Substitutions in a nanobody against a SAM domain-containing protein

The target is a SAM domain-containing protein from Dreissena polymorpha, or possibly one domain of it: MSALTPSSYLMTQILNTDQETQSTNMDKIKTLTMNEIGDILRLLKLDEYVETFKDNQVDGAILTSLERDDLVNELGMKKLQATRIFMYMSEGHIPK

The starting nanobody, numbered sequentially rather than by an antibody scheme, is: DVQLVESGGGLVQPGGSLRLSCAASGRTSSIYAMGWFRQAPGKAREFVVAIDRDGNTKDAVSLEGRFTISRDNAKNTVYLQINSLRPEDTAVYYCASTWFVLGESTRRDDFFDYWGQGTLVTVSS

Computed backbone of the complex, before any changes:
Amino acid sequence: MSALTPSSYLMTQILNTDQETQSTNMDKIKTLTMNEIGDILRLLKLDEYVETFKDNQVDGAILTSLERDDLVNELGMKKLQATRIFMYMSEGHIPK
Amino acid sequence: DVQLVESGGGLVQPGGSLRLSCAASGRTSSIYAMGWFRQAPGKAREFVVAIDRDGNTKDAVSLEGRFTISRDNAKNTVYLQINSLRPEDTAVYYCASTWFVLGESTRRDDFFDYWGQGTLVTVSS
């Protein structure tokens, strides 16, 4: 059984920034609505998944509970597409 | 880090107009959106208007369109045009920036990463 959690990416973020700052960012992401998650997908050039995320009612609380493999296996994303989401959540990275 | 410097505040008469400026410097590639908040004496700081990287704007509905934001990308500067000024518009106006998308949940001050020192606008008869 995998012991991996969404927090493995967040542990890297915590090591690079203030621990209080990291907790605040996770708390903020958790509060995002399904529509705001859709807006993030569009920002990341992942428009094709907007409907899929809405159909699965993925809001910020659910998204922050998912691992990269969940995005691939449950939502049909490619690994690098899922990586874009995690880089945005951890460091605000937006692909060009 | 990002530095934000507001200017353009001052004393104005009711019905007048004022234009505030906010120049961004430093690590400006981390900015997704810039906007304005204001804080009147004795009140909580409130969202006014913001503009994102693509030029999309969001404003507070209660301000009745009197507040218009624009952006000069070449100068990394946003402007707040305030028209038909009223005494209740008296406040310290803060420029702020964020890397979050502009949505219904993200128009709160805890979603904005960097803040200017504020510029005072006083509307008096």
């Amino acid at each position: 059984m995998s012991a991996l959690t969404p927090s493995s990416y967040l542990m890297t973020q915590i090591l690079n920034t203030d621990q209080e700052t990291q907790s605040t960012n996770m708390d903020k992401i958790k509060t995002l609505t399904m529509n705001e998650i859709g807006d993030i997908l569009r920002l990341l050039k992942l428009d094709e998944y907007v409907e899929t995320f809405k159909d699965n009612q993925v809001d910020g609380a659910i998204l922050t509970s998912l691992e990269r493999d969940d995005l691939v296996n449950e939502l049909g994303m490619k690994k690098l597409q899922a990586t874009r989401i995690f880089m945005y959540m951890s460091e605000g990275h937006i692909p060009k | 880090d990002v530095q934000l410097v507001e200017s353009g505040g001052g004393l104005v008469q009711p019905g007048g107009s004022l234009r505030l400026s906010c120049a961004a410097s430093g690590r400006t590639s981390s900015i997704y959106a810039m906007g304005w908040f204001r804080q009147a004496p004795g009140k909580a700081r409130e969202f006014v208007v913001a503009i994102d990287r693509d030029g999309n704007t969001k404003d507070a509905v209660s301000l009745e369109g009197r507040f218009t934001i624009s952006r000069d990308n070449a100068k990394n500067t946003v402007y707040l045009q305030i028209n038909s000024l009223r005494p209740e518009d008296t406040a310290v106006y803060y420029c702020a920036s964020t890397w979050f998308v502009l949505g219904e949940s993200t128009r709160r001050d805890d979603f904005f990463d960097y803040w200017g020192q504020g510029t005072l606008v006083t509307v008096s008869s």

All structures and outcomes here are computed predictions that no experiment has tested.

What happens when the binder takes Y32E, S105A and F111R together? In CDR1, Y32 rests against the target's L43. In CDR3, S105 hydrogen bonds to the target's E36, and F111 lies against its K28 and L32. The variant is a poorer predicted binder and cannot be placed reliably on the target. Trading two rings for charges while removing a hydroxyl may cost both nonpolar and polar contact.

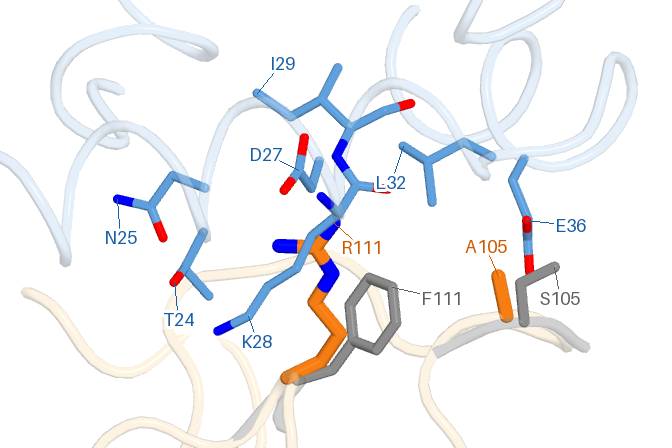
S105A and F111R are overlaid on the parent's pose near target K28, L32 and E36, with old side chains gray, new ones orange and target residues blue. Dashes in these pictures mark polar contacts in a single prediction; the text counts only contacts that most of the models share.

How do L102F, G103R and T106G fare in CDR3? L102 has no lasting contact, G103 grazes the target's E36, and T106 brushes L32 and E36. This step scores below the parent sequence, still the starting design, and its placement is uncertain. Such faint contacts explain little, though moving a glycine could alter the loop's shape.

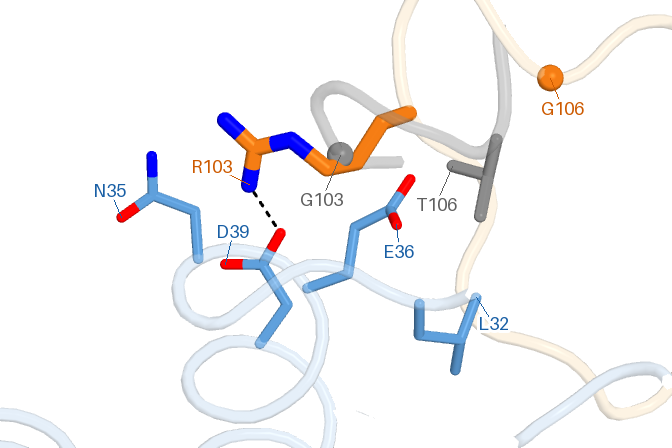
G103R and T106G are shown with target L32, E36 and D39.

What about F100V, D110E and F111V? All three binder positions meet the target's K28, the rings by packing and D110 through its backbone, and F111 also covers L32. The result is a poorer predicted binder with no dependable pose. Valines may be too short to reach the nonpolar stem of the lysine.

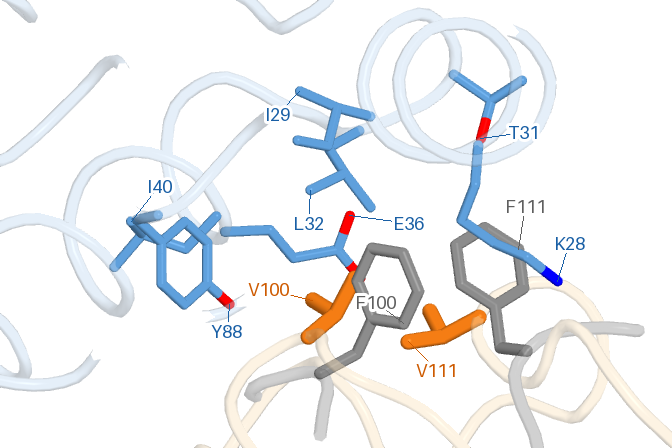
F100V and F111V appear beside target K28, I29 and L32.

Where do Y32F and S105V lead? Y32 leans on the target's L43, while S105 bonds to E36 through both side chain and backbone. The pair scores below the parent sequence, and the model cannot settle on a pose. Both substitutions remove a hydroxyl, and the serine's had a partner, so that loss is a plausible cause.

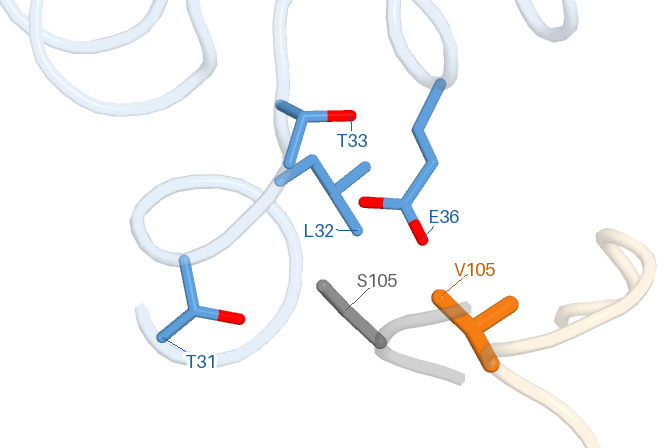
S105V is drawn with target L32, T33 and E36.

What follows from Y32W, V101P and G103S? Y32 touches the target's L43, V101 sits against D39 and I40 on the same helix, and G103 only skims E36. This is a far better predicted binder, and it becomes the parent sequence. W32 spans L43 and I94, P101 keeps the valine's partners, and S103 presses against E36 and hydrogen bonds to it. Elsewhere, the binder's W99 trades its packing against Y88 for E91, F100 gains L32, and E104 and S105 lose their backbone bonds to E36. A wider ring, a stiffer loop and a new donor for the carboxylate could each contribute.

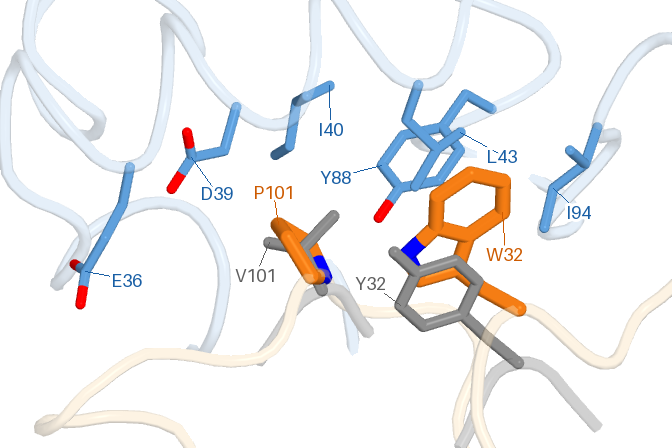
V101P and Y32W are shown among target D39, I40, L43 and I94.

How does this parent respond to S105H and F111M? S105 still bonds to the target's E36, and F111 lies across K28 and L32. The variant scores far below it, with no trustworthy placement. Histidine can donate a hydrogen bond but may not fit where serine does, and methionine lacks a ring's flat face.

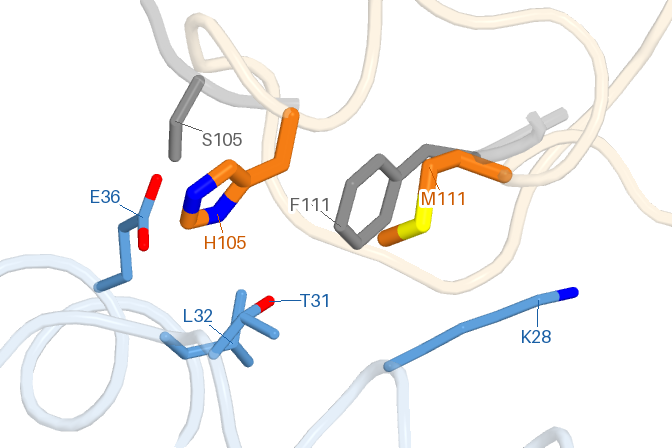
S105H and F111M appear with target K28, L32 and E36.

What do S30N, W32Y and F112W do? In CDR1, S30 brushes the target's G92 and I94, and W32 covers L43 and I94. F112 in CDR3 has no stable partner. The combination is a poorer predicted binder. N30 grazes E91 and G92, W112 finds no steady contact, and S105 regains its backbone bond to E36. Y32 holds L43 but loses I94, which may be the cost.

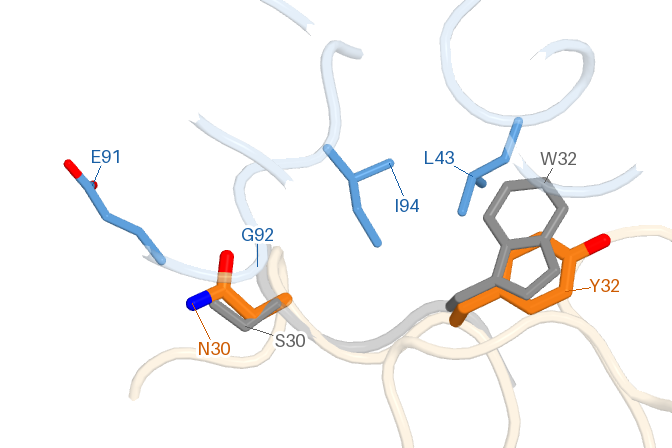
W32Y and S30N are drawn near target L43, E91, G92 and I94.

What comes of S30K, I31T and S105G? The binder's S30 and I31 both lightly touch the target's I94, S30 also skims G92, and S105 bonds to E36. This step scores far below the parent sequence and leaves the pose unresolved. Glycine removes the hydroxyl and may loosen CDR3, though the CDR1 changes could share the blame.

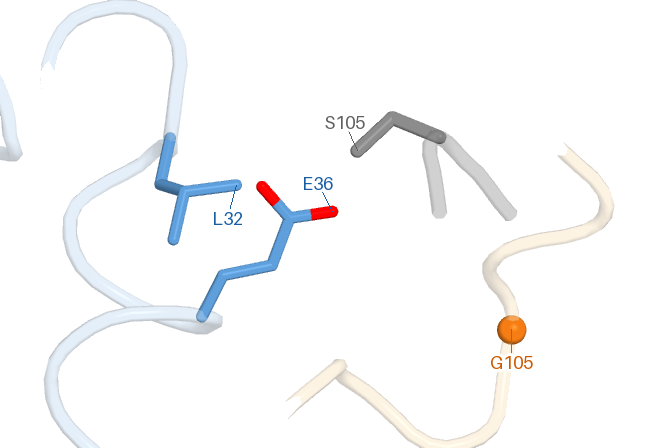
S105G is overlaid on the parent's pose beside target L32 and E36.

How do P101W, S103H and F111I compare? P101 sits against the target's D39 and I40, S103 bonds to E36, and F111 covers K28 and L32. They give a far poorer predicted binder that cannot be positioned with confidence. Two bulky rings replace small residues close to the target's helix, so crowding is a reasonable guess.

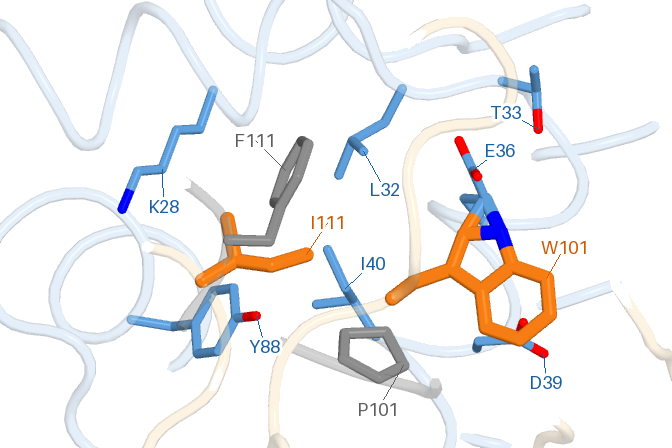
P101W and F111I are shown with target K28, L32, D39 and I40.

What is the effect of W32F with D110E? W32 bridges the target's L43 and I94, and the backbone of D110 bonds to K28. The variant scores far below the parent sequence. E110 keeps the backbone bond, while F32 reaches L43 but not I94. That points to the smaller ring, although the longer acid is not cleared.

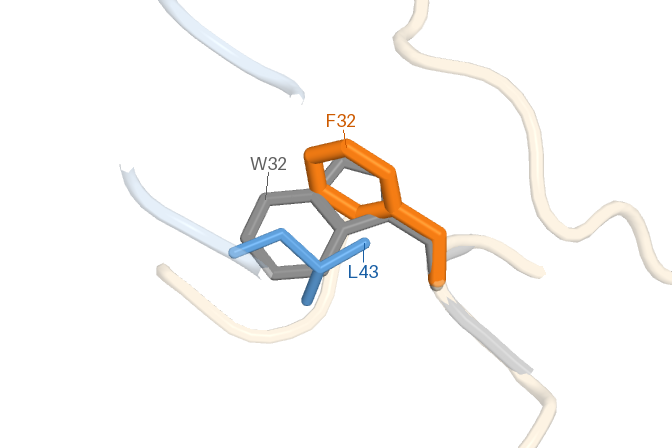
W32F is drawn beside target L43, with the old binder overlaid on the new pose.

What if W32Y and S103G restore two starting residues? W32 lies on the target's L43 and I94, and S103 bonds to E36. A far poorer predicted binder results. Y32 loses I94 and G103 merely skims E36, although W99 regains its packing against Y88, and E104 and S105 their backbone bonds to E36. Only P101 now differs from the start, so the proline alone cannot account for the earlier gain.

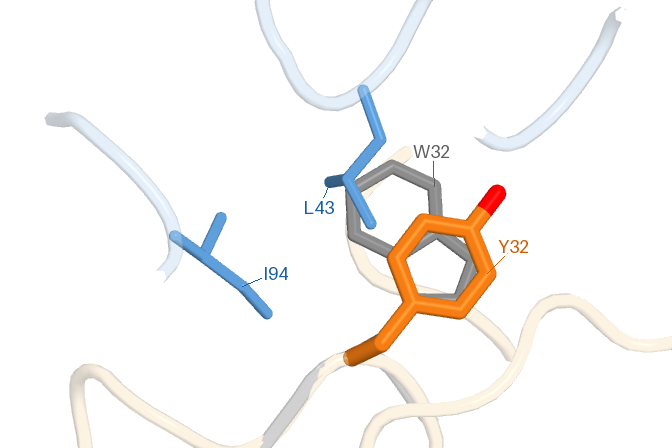
W32Y appears with target L43 and I94, with the old binder overlaid on the new pose.

What happens with F100Y and F111L? Both phenylalanines contact the target's K28 and L32, and F100 also reaches I29. The pair scores far below the parent sequence, without a reliable pose. Tyrosine may push a hydroxyl into a largely nonpolar patch, while leucine offers less surface than the ring it replaces.

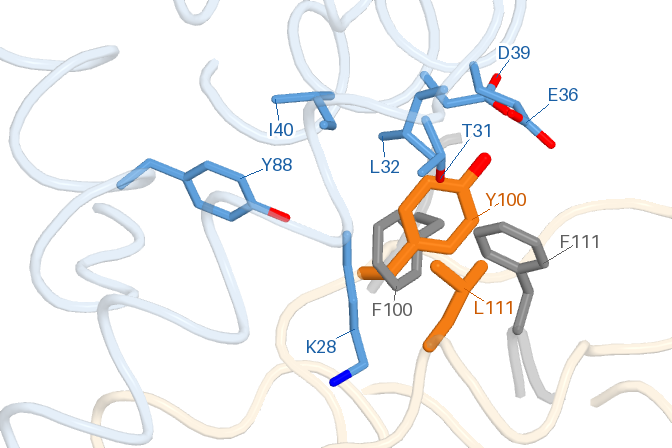
F100Y and F111L are shown near target K28, L32, I40 and Y88.

Where do W99Y, S105Y and D110T take the design? W99 nestles among the target's N25, E91 and G92, with a backbone bond to Y88. S105 bonds to E36, and the backbone of D110 to K28. The variant is a far poorer predicted binder, its placement unclear. Tyrosine may be too small to replace the tryptophan and too large to replace the serine.

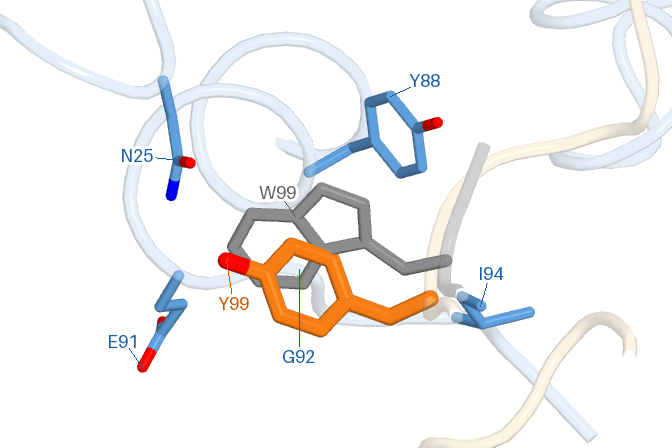
W99Y is overlaid on the parent's pose among target N25, Y88, E91 and G92.

What about W32V, R53L and S103H? W32 covers the target's L43 and I94, R53 in CDR2 brushes I94 and P95, and S103 bonds to E36. This step scores far below the parent sequence, and no pose is convincing. Valine probably cannot span both hydrophobic residues, and histidine may again fit badly beside E36.

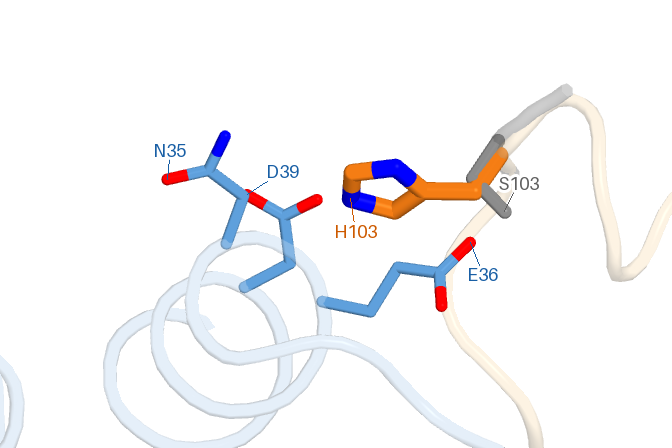
S103H is overlaid on the parent's pose near target N35, E36 and D39.

How do P101M and F111L fare? P101 contacts the target's D39 and I40, and F111 its K28 and L32. They make a far poorer predicted binder with an uncertain pose. Both replacements are nonpolar, so shape or proline's hold on the backbone may matter more than oiliness. F111L also appeared in an earlier losing variant and could itself be responsible.

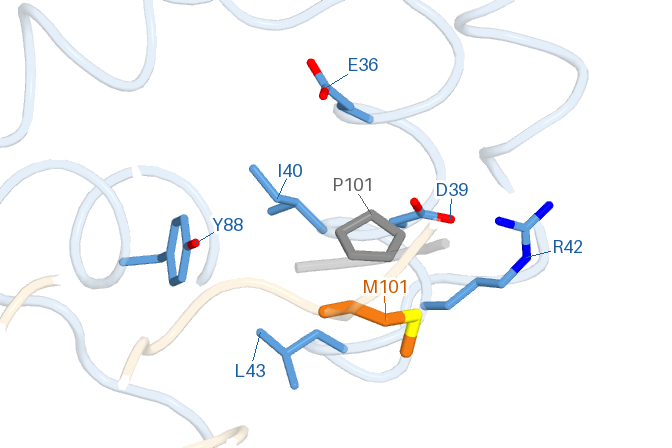
P101M is drawn with target D39, I40 and L43.

What results from W32F, S103G and S105G? W32 rests on the target's L43 and I94, and both serines bond to E36. The variant scores far below the parent sequence and cannot be placed securely. Neither hydroxyl remains for the carboxylate, and two extra glycines probably make the loop floppier.

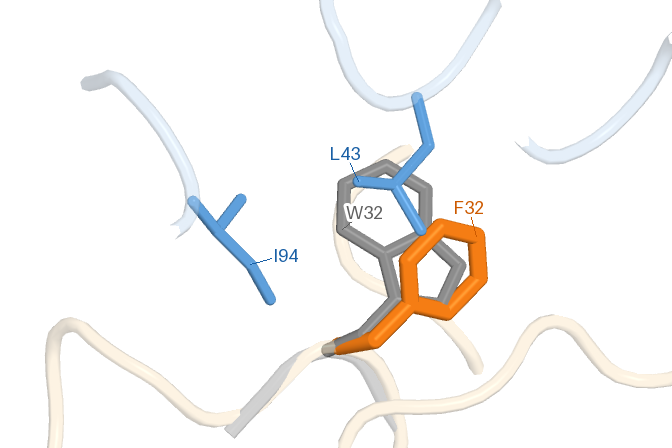
W32F is overlaid on the parent's pose beside target L43 and I94.

What do S30N and F112W do as a pair? S30 grazes the target's G92 and I94, and F112 has no steady contact. This is a better predicted binder, and both substitutions pass into the parent sequence. N30 adds a light touch on E91 and W112 still has no regular partner, so the contacts hardly explain the gain. The comparison does show that W32Y was the liability when it accompanied this pair.

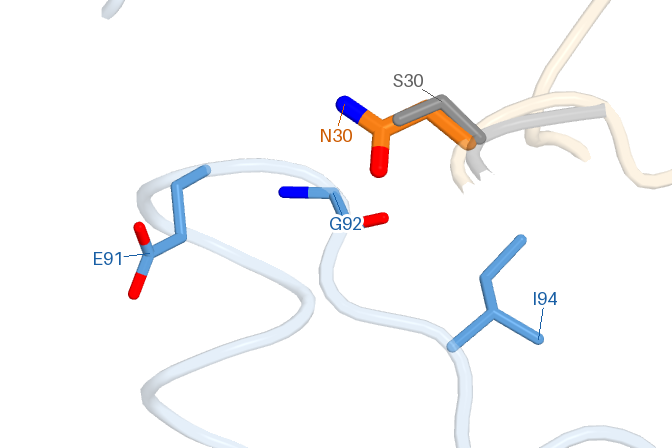
S30N is shown with target E91, G92 and I94.

What happens with W32Y and D113H? W32 spans the target's L43 and I94, and D113 in CDR3 just brushes N25. The variant scores above the parent sequence, and both substitutions are kept. Y32 now reaches both L43 and I94, and H113 lies against K28, while F111 leaves K28 and L32. N30 settles against G92 and bonds to the backbone of E91, and W99 gains a bond to the backbone of Y88. Only D113H separates this design from the losing S30N, W32Y, F112W variant, so histidine earns the credit for that difference. Its ring may shift the pose enough for tyrosine to reach I94.

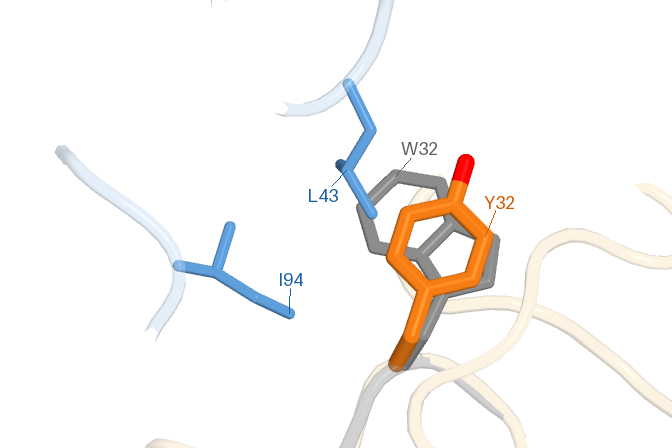
W32Y appears beside target L43 and I94, with the old binder overlaid on the new pose.

That design is the best overall, a far better predicted binder than the start, with a confidently modelled interface. It carries S30N, V101P, G103S, F112W and D113H, with tyrosine back at position 32: DVQLVESGGGLVQPGGSLRLSCAASGRTSNIYAMGWFRQAPGKAREFVVAIDRDGNTKDAVSLEGRFTISRDNAKNTVYLQINSLRPEDTAVYYCASTWFPLSESTRRDDFWHYWGQGTLVTVSS

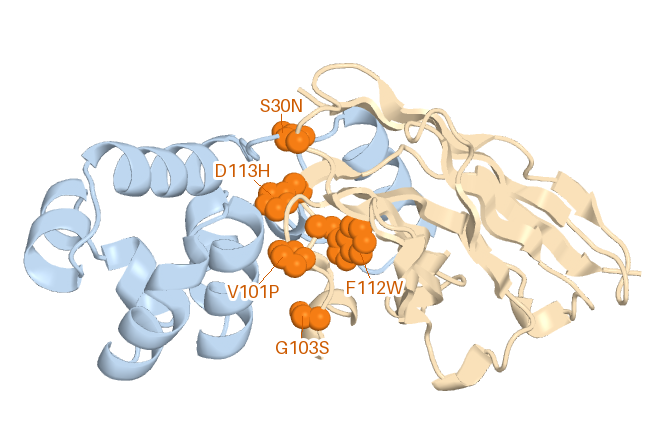
The final complex shows the target in pale blue, the binder in pale orange and the side chains that differ from the start as orange spheres.

What, then, does this target want from a binder? The predictions favor an aromatic residue at binder position 32 that reaches both L43 and I94: tryptophan, or tyrosine when H113 is present. They favor W99 against the target's N25, Y88, E91 and G92, and F100 against K28, I29, L32 and Y88. A compact proline at 101 suits the helix bearing D39, I40 and L43, and small hydroxyl donors at 103 and 105 suit E36. Around this core, H113 meets K28, the backbone of W112 bonds to that same lysine, and R108 bonds to T31. The target's E91 takes a salt bridge from R27 and, at its backbone, a hydrogen bond from N30.

The predictions disfavor nonaromatic residues at 32, bulky ones at 101, 103 or 105, and loss of the serine hydroxyls. Every variant replacing W99, F100 or F111 also scores below its parent, although F111 no longer lies against the target in the final design. Because these substitutions came in groups, the warnings apply more firmly to the combinations than to any single residue.